The binder covered a largely helical surface of a polymerase beta nucleotidyltransferase domain-containing protein from the DPANN group, where leucines, isoleucines and a tyrosine lay among charged side chains.

Target sequence: MVHKRNNEELRIINYLSLKEAHVRMMERDLGIPRATLIRRLKEMEELNIIDYKTIGKNKQYFIKKGIKTRKILEESEHYKLIELLRKEPWMEPLFDEIIKKVPGGRMIILFGSYAKNREKNDSDLDLYVETEDNKMKKELEKLNTKISVKIGKFNKESLLIREIIKNHIMIKGVEKFYEQVFD

Starting design, a 64-residue minibinder: DDDDDFSPDFLRLFFRILFRWVMGDSDLSDDELDAIADEALAKYRPKGLSFPKIFAIAVAKVSS

Folding the sequences together gives this model.
Amino acid sequence: MVHKRNNEELRIINYLSLKEAHVRMMERDLGIPRATLIRRLKEMEELNIIDYKTIGKNKQYFIKKGIKTRKILEESEHYKLIELLRKEPWMEPLFDEIIKKVPGGRMIILFGSYAKNREKNDSDLDLYVETEDNKMKKELEKLNTKISVKIGKFNKESLLIREIIKNHIMIKGVEKFYEQVFD
Amino acid sequence: DDDDDFSPDFLRLFFRILFRWVMGDSDLSDDELDAIADEALAKYRPKGLSFPKIFAIAVAKVSS
Repeated sequence: MVHKRNNEELRIINYLSLKEAHVRMMERDLGIPRATLIRRLKEMEELNIIDYKTIGKNKQYFIKKGIKTRKILEESEHYKLIELLRKEPWMEPLFDEIIKKVPGGRMIILFGSYAKNREKNDSDLDLYVETEDNKMKKELEKLNTKISVKIGKFNKESLLIREIIKNHIMIKGVEKFYEQVFD
Repeated sequence: DDDDDFSPDFLRLFFRILFRWVMGDSDLSDDELDAIADEALAKYRPKGLSFPKIFAIAVAKVSS
């Protein structure tokens, strides 16, 4: 599995996808040494993956919402799912069944405690499914007693979708997710 | 030119990120990964192979 130190670029990109930050914040929150962090940021800036604005004497870095950044973020979503399935191998056949029952290009997103690495023995498996079909919700919940399904359109202004954007593991629809998040 | 967003420098970084994701606790340095990427890209991009196929070939060579 990818070691945190060995994938510092992805960790920086994921961090900046959620908030703008100066170097000291990133050093504290990511645990990456300042010299290394500056080197990584310069490389990504030169490639137009990130940029900064000056606030006083400090650079506040932000992610560029272009195709390069989107490709990197889309690949990171696959990594998050693989990590989950290594940790919780029982989920793989369940997710296969869920994908079969949810047709088309609809998003399927894990959120809640499992997406935050804060699960307990009695934690629900919280899924968002991009549908308005309540029959689909009920069918999916029958697959396992732990499953709790939320449905609806992907509305970036809703409290649920905003929480999902912050903390999620994508099961299906990664490309559509970033099309809508970066729109 | 703007339609060709995947410069060699970008593809080298993308390769490094993906390699570290796939290979886990590899002890290859940035320079070693960049050299592997440069070699694979120079060999296979002119032959028309897509980046995912080039990446898969490079990973297979390192893993053997």

All structures and effects on binding were computed rather than measured, and may be mistaken. Each mutant was made from the running best and compared with it, and its substitutions were carried forward only where stated.

## Mutant 1: S26G + P52H

The substitutions replaced binder Ser26, in a loop, and Pro52, in helix 3. Neither had assignable contacts, because the starting design could not be placed reliably on the target. The pair was predicted to boost binding greatly and became the running best. His52 packed against and hydrogen-bonded to target Glu75, while Gly26 grazed target Asn6. The hydrogen bond, removal of a helical proline or a more flexible loop may have helped, but neither substitution was tested alone.

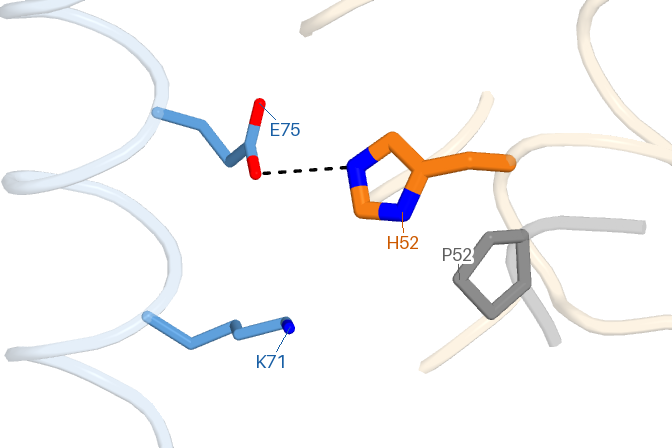
P52H near target Lys71 and Glu75, with the old side chain in gray, the new one in orange and target residues in blue. The close-ups each come from a single predicted structure, whose polar contacts are dashed; the description keeps to bonds found in a majority of the models.

## Mutant 2: L18Y

Leu18, in binder helix 1, rested against target Glu75 and Tyr79. The tyrosine mutant scored below the running best. Tyr18 kept both partners, and binder Arg20 gained contact with target Asn7, so the contacts did not explain the decline.

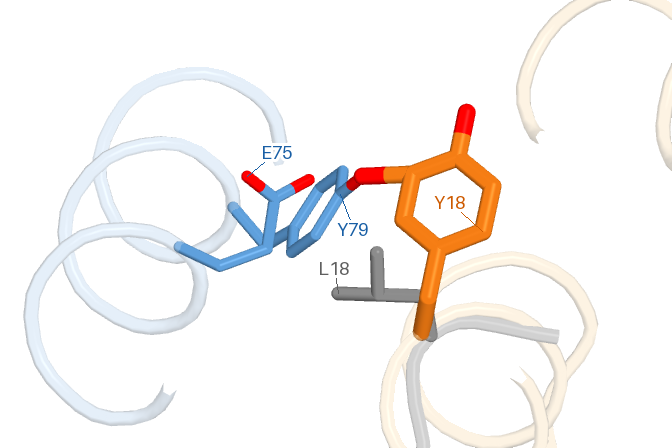
L18Y beside target Glu75 and Tyr79.

## Mutant 3: F10W + L13I

In binder helix 1, Phe10 lay against target Ile49, Lys68 and Ile72, and Leu13 against target Leu47. Replacing both was predicted to impair binding severely, and no reliable complex emerged. The larger indole or the β-branched isoleucine may have fitted this hydrophobic patch poorly; their effects could not be separated.

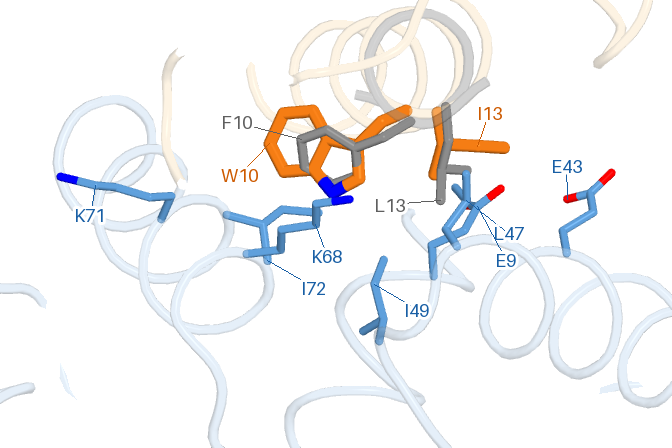
F10W + L13I with target Leu47, Ile49, Lys68 and Ile72.

## Mutant 4: D25E

Binder loop residue Asp25 made only glancing contact with target His3. Lengthening it to glutamate left predicted binding essentially unchanged. Glu25 brushed target Arg5 and Asn6, apparently trading one marginal contact for others while keeping the charge.

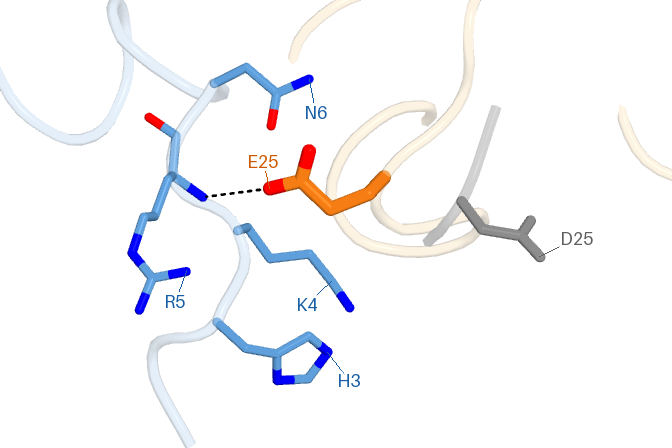
D25E near target His3, Lys4, Arg5 and Asn6.

## Mutant 5: F6W

Phe6, in the loop before binder helix 1, packed against target Ile67 and Lys68. With tryptophan there, the design underperformed in silico. Trp6 met target Lys71 instead, and binder Arg20 reached target Asn7. These gains probably did not make up for the ring leaving its original site.

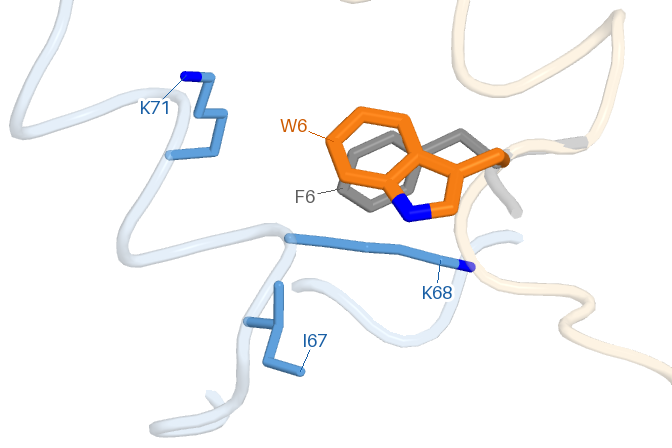
F6W with target Ile67, Lys68 and Lys71.

## Mutant 6: F14H

Phe14 of binder helix 1 contacted target Lys71, Ile72 and Glu75. Histidine was predicted to diminish binding. Only the Glu75 contact survived, suggesting that a smaller, more polar ring was a poor partner for Ile72 and the aliphatic stem of Lys71.

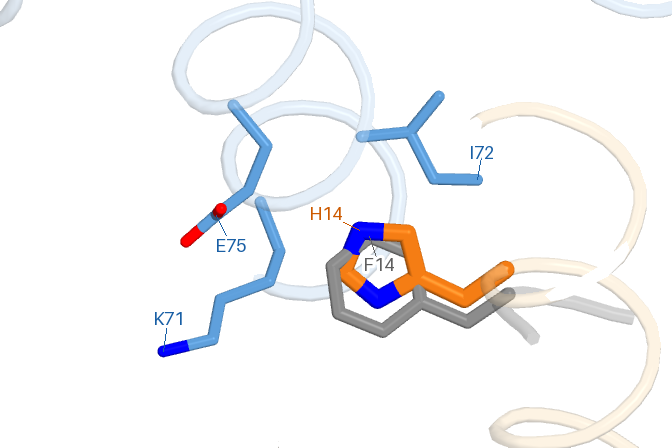
F14H beside target Lys71, Ile72 and Glu75.

## Mutant 7: R16W

Arg16, in binder helix 1, formed salt bridges with target Glu9 and Glu43, although it lay near the like-charged target Arg40. The mutant was far inferior by the score and had no dependable position on the target. Tryptophan could not form those bridges, and its bulk probably suited the charged cluster badly.

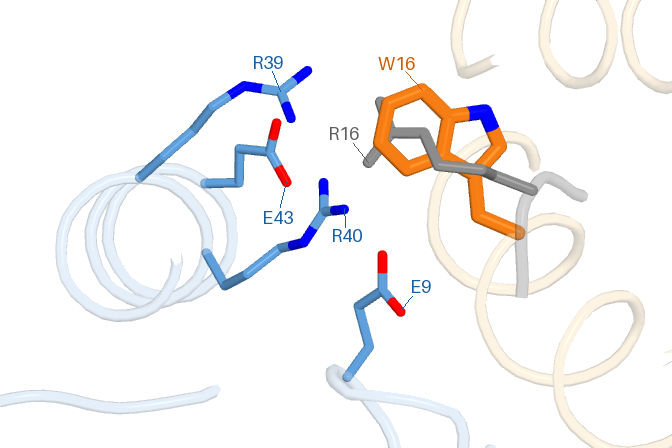
R16W among target Glu9, Arg39, Arg40 and Glu43.

## Mutant 8: L13K

Binder Leu13, which touched target Leu47, was changed to lysine. This mutant scored far below the running best, and its placement became uncertain. A likely cause was the cost of burying a charge against a hydrophobic side chain.

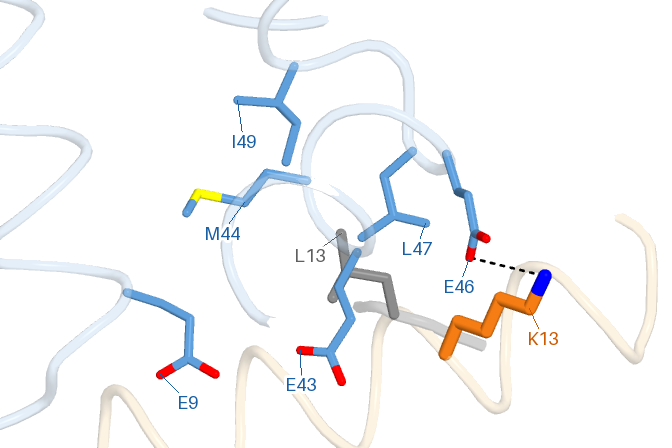
L13K near target Glu43, Met44, Leu47 and Ile49.

## Mutant 9: L13V + F55M

Binder Leu13 packed against target Leu47, while Phe55, in binder helix 3, only skimmed target Tyr79. Together the substitutions were predicted to diminish binding sharply. No trustworthy complex was obtained, as with the earlier mutants that replaced Leu13. Valine may have lacked the reach of leucine, although F55M could also have contributed.

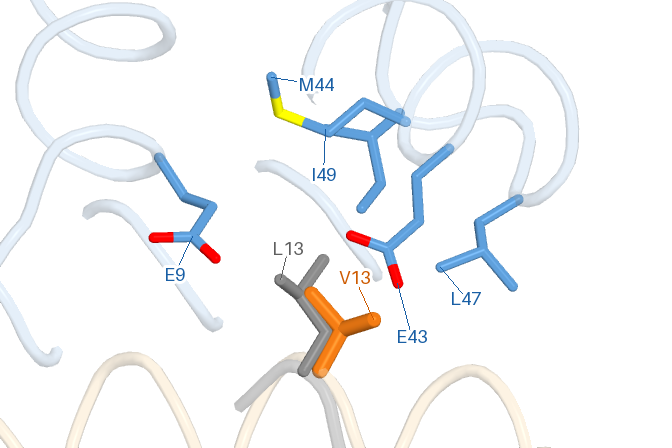
L13V with target Glu43, Met44, Leu47 and Ile49.

## Mutant 10: F14L

Leucine replaced binder Phe14, whose ring lay against target Lys71, Ile72 and Glu75. The substitution was predicted to improve binding and was carried forward. Leu14 retained these partners, binder Phe10 gained contact with Lys71, and binder Trp21 hydrogen-bonded to the backbone of target Tyr79. A smaller but still hydrophobic residue may have let the helix settle more snugly.

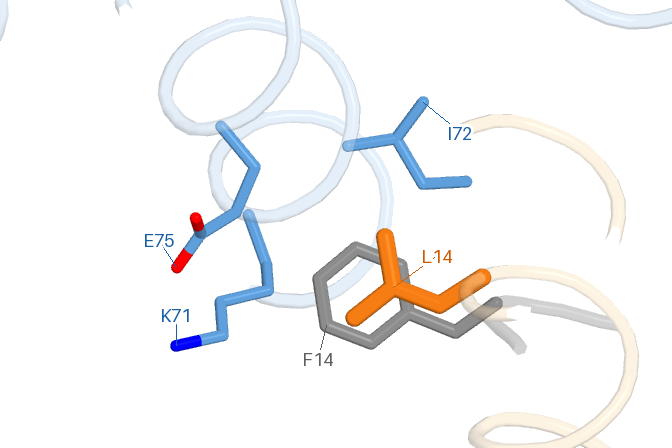
F14L against target Lys71, Ile72 and Glu75.

## Mutant 11: L18S

Binder Leu18 spanned target Glu75 and Tyr79. Serine in its place was inferior by the score. Ser18 touched only Tyr79, presumably being too short to cover the stem of Glu75 as well.

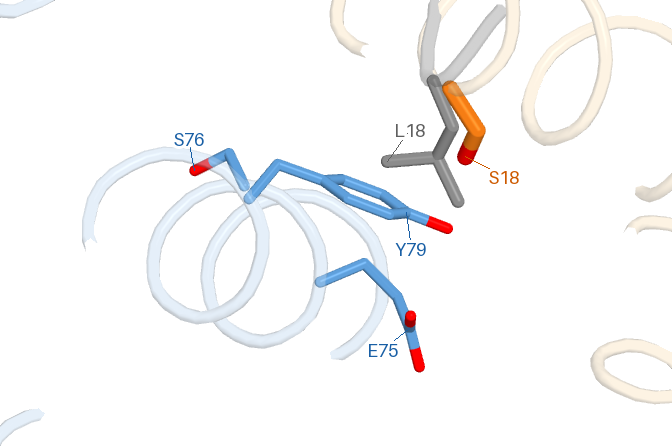
L18S near target Glu75, Ser76 and Tyr79.

## Mutant 12: F6G

In the running best, binder Phe6 contacted target Ile67, Lys68 and Lys71. Removing its side chain was predicted to impair binding. Gly6 made no lasting contact, which suggested that the phenyl ring had helped anchor this loop.

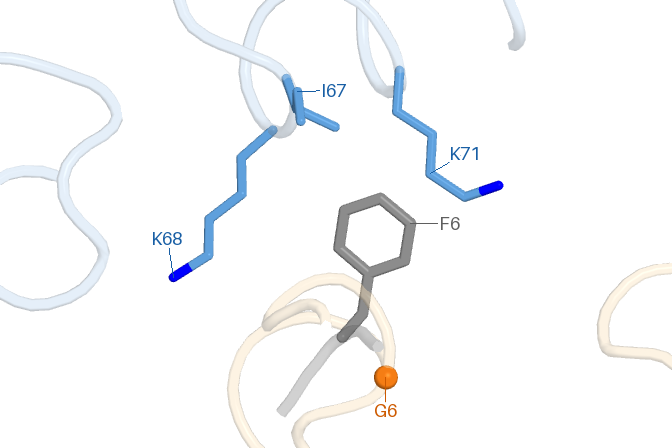
F6G beside target Ile67, Lys68 and Lys71.

## Mutant 13: R16G

Binder Arg16, salt-bridged to target Glu9 and Glu43, was reduced to glycine. The mutant underperformed in silico. Gly16 had no persistent partner, and binder Asp30 no longer lay near the like-charged Glu9. Losing the bridges, and perhaps some helix stability, seemed to outweigh any relief from repulsion.

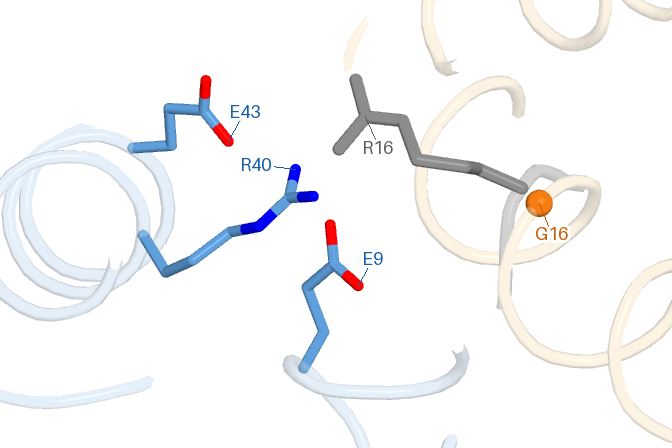
R16G with target Glu9, Arg40 and Glu43.

## Mutant 14: W21I

Trp21, in binder helix 1, touched target His3, Leu10, Tyr79 and Lys80 and hydrogen-bonded to the Tyr79 backbone. The isoleucine mutant was far superior by the score and became the running best. Ile21 gave up His3 and the hydrogen bond, kept the other packing and added target Ser76, while binder His52 gained contact with Tyr79. The compact side chain plausibly fitted better between the target helices.

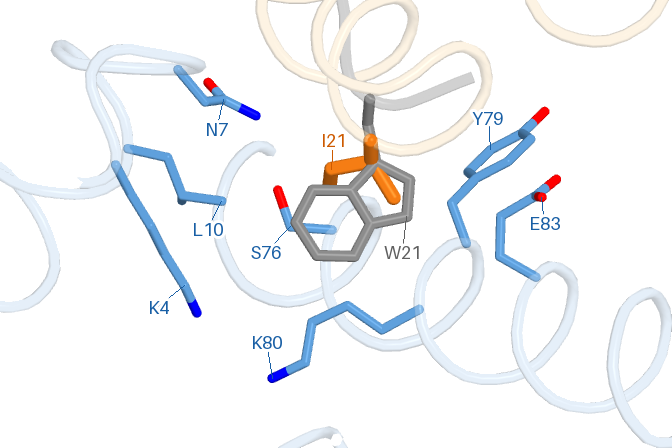
W21I among target Leu10, Ser76, Tyr79 and Lys80.

## Mutant 15: V22A

Val22 of binder helix 1 leaned on target Tyr79. Alanine scored about level with the running best. Ala22 only grazed target Glu83 and Arg86, and binder Asp25 lost its hydrogen bond and packing with target Asn6, so the lost contacts appeared to matter little.

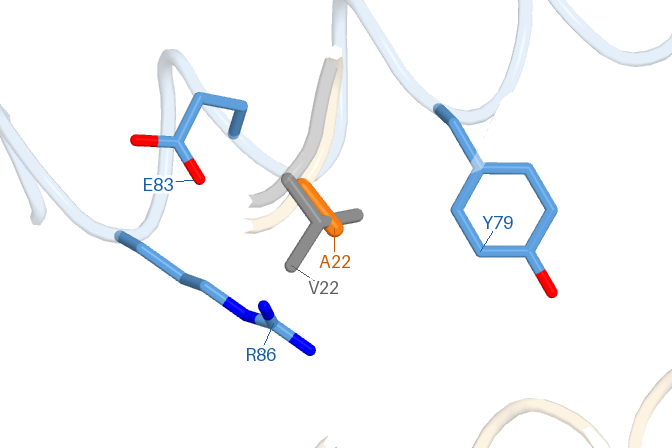
V22A near target Tyr79, Glu83 and Arg86.

## Mutant 16: L14A + F55M

Binder Leu14 packed against target Lys71, Ile72 and Glu75, and binder Phe55 now rested on target Tyr79. The double substitution was predicted to diminish binding. Ala14 scarcely reached Ile72, and Met55 only brushed Tyr79. Binder Phe10 and Asp25 also lost packing with target Lys71 and Asn6, respectively. Reduced hydrophobic contact was the likely cause, though neither substitution could be singled out.

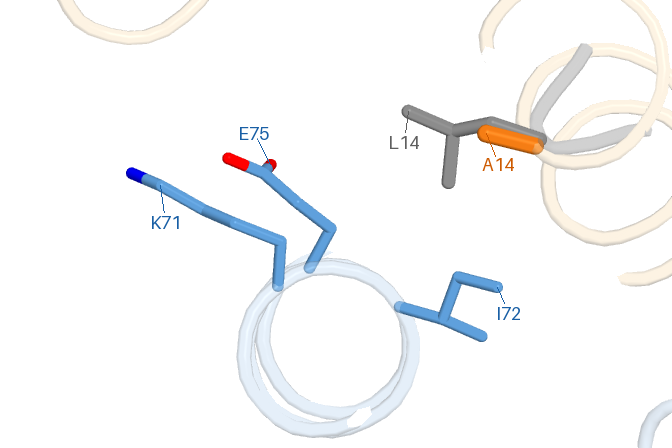
L14A with target Lys71, Ile72 and Glu75.

## Mutant 17: I17V

Ile17, in binder helix 1, contacted target Glu9, Leu10 and Ile72, and its backbone hydrogen-bonded to target Asn7. Valine made no appreciable difference in silico. It kept the hydrogen bond and the Leu10 contact, while binder Leu13 picked up Ile72, possibly compensating for the missing methyl group.

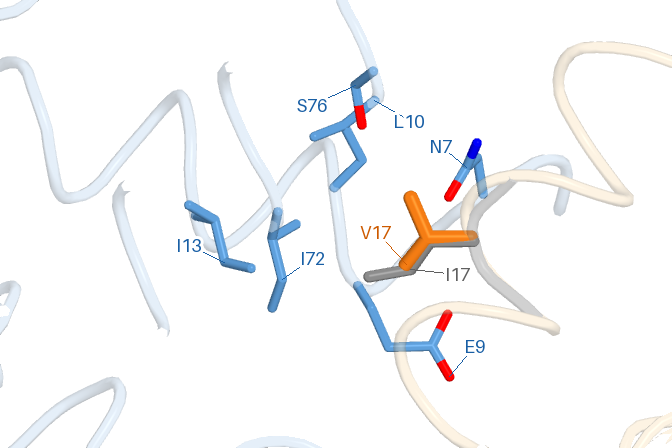
I17V beside target Asn7, Glu9, Leu10 and Ile72.

## Mutant 18: L18R

Arginine was introduced at binder Leu18, which lay against target Glu75 and Tyr79. The design scored far below the running best. Arg18 packed against Glu75 and formed a salt bridge with it, but lost Tyr79. Binder Ile21 also gained Glu75, whereas binder Phe10 lost target Lys71, and binder Leu14 lost target Lys71 and Ile72. Accommodating the long, charged side chain apparently cost more in neighboring packing than the bridge returned.

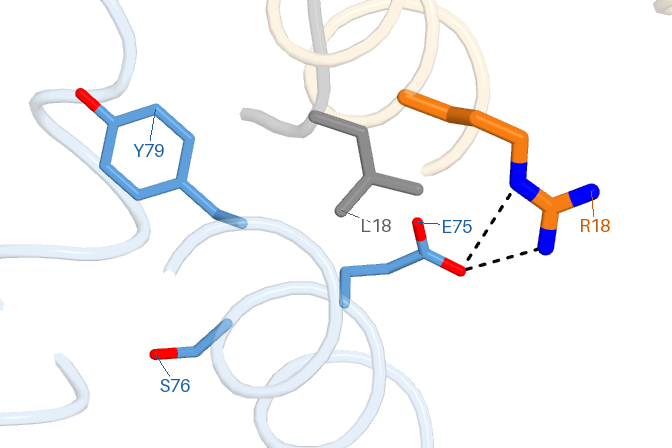
L18R near target Glu75, Ser76 and Tyr79.

## The final design

The best design overall was mutant 14, carrying F14L + W21I + S26G + P52H. It scored far above the starting design, and its interface was predicted with confidence.

Final sequence: DDDDDFSPDFLRLLFRILFRIVMGDGDLSDDELDAIADEALAKYRPKGLSFHKIFAIAVAKVSS

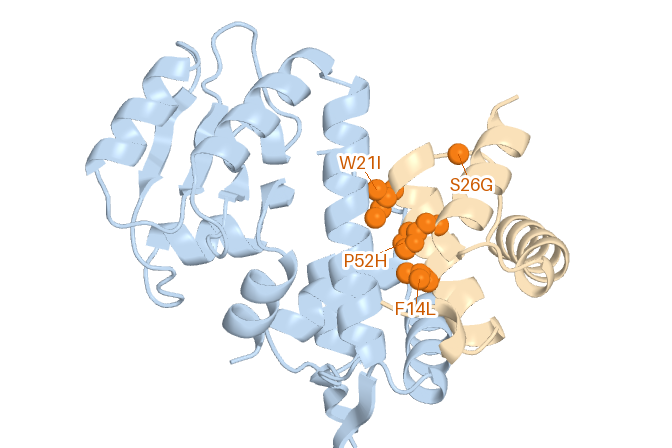
The final complex, with the target in pale blue, the binder in pale orange and the side chains that differ from the start as orange spheres.

## What the predictions favored

The predictions favored a binder whose helix 1 laid medium-sized aliphatic side chains along the target: Leu13 against target Leu47, Leu14 against Lys71, Ile72 and Glu75, Leu18 across Glu75 and Tyr79, and Ile21 among Leu10, Ser76, Tyr79 and Lys80. At binder position 6, phenylalanine was preferred to tryptophan or glycine. Binder Phe10 covered target Ile49 and Ile72, but was never varied alone.

Among the binder's polar residues, Arg16 was favored opposite target Glu9 and Glu43. His52 supplied a hydrogen bond to target Glu75, although its benefit was not separated from that of Gly26. Binder positions 17, 22 and 25 tolerated the conservative substitutions tried.

The predictions argued against the aromatic residues tested at binder positions 14, 16, 18 and 21, against positive charge at 13 or 18, and against cutting back the side chains at 6, 16 or 18. On this surface, well-fitted hydrophobic packing appeared to count for more than a hydrogen bond or salt bridge obtained at its expense.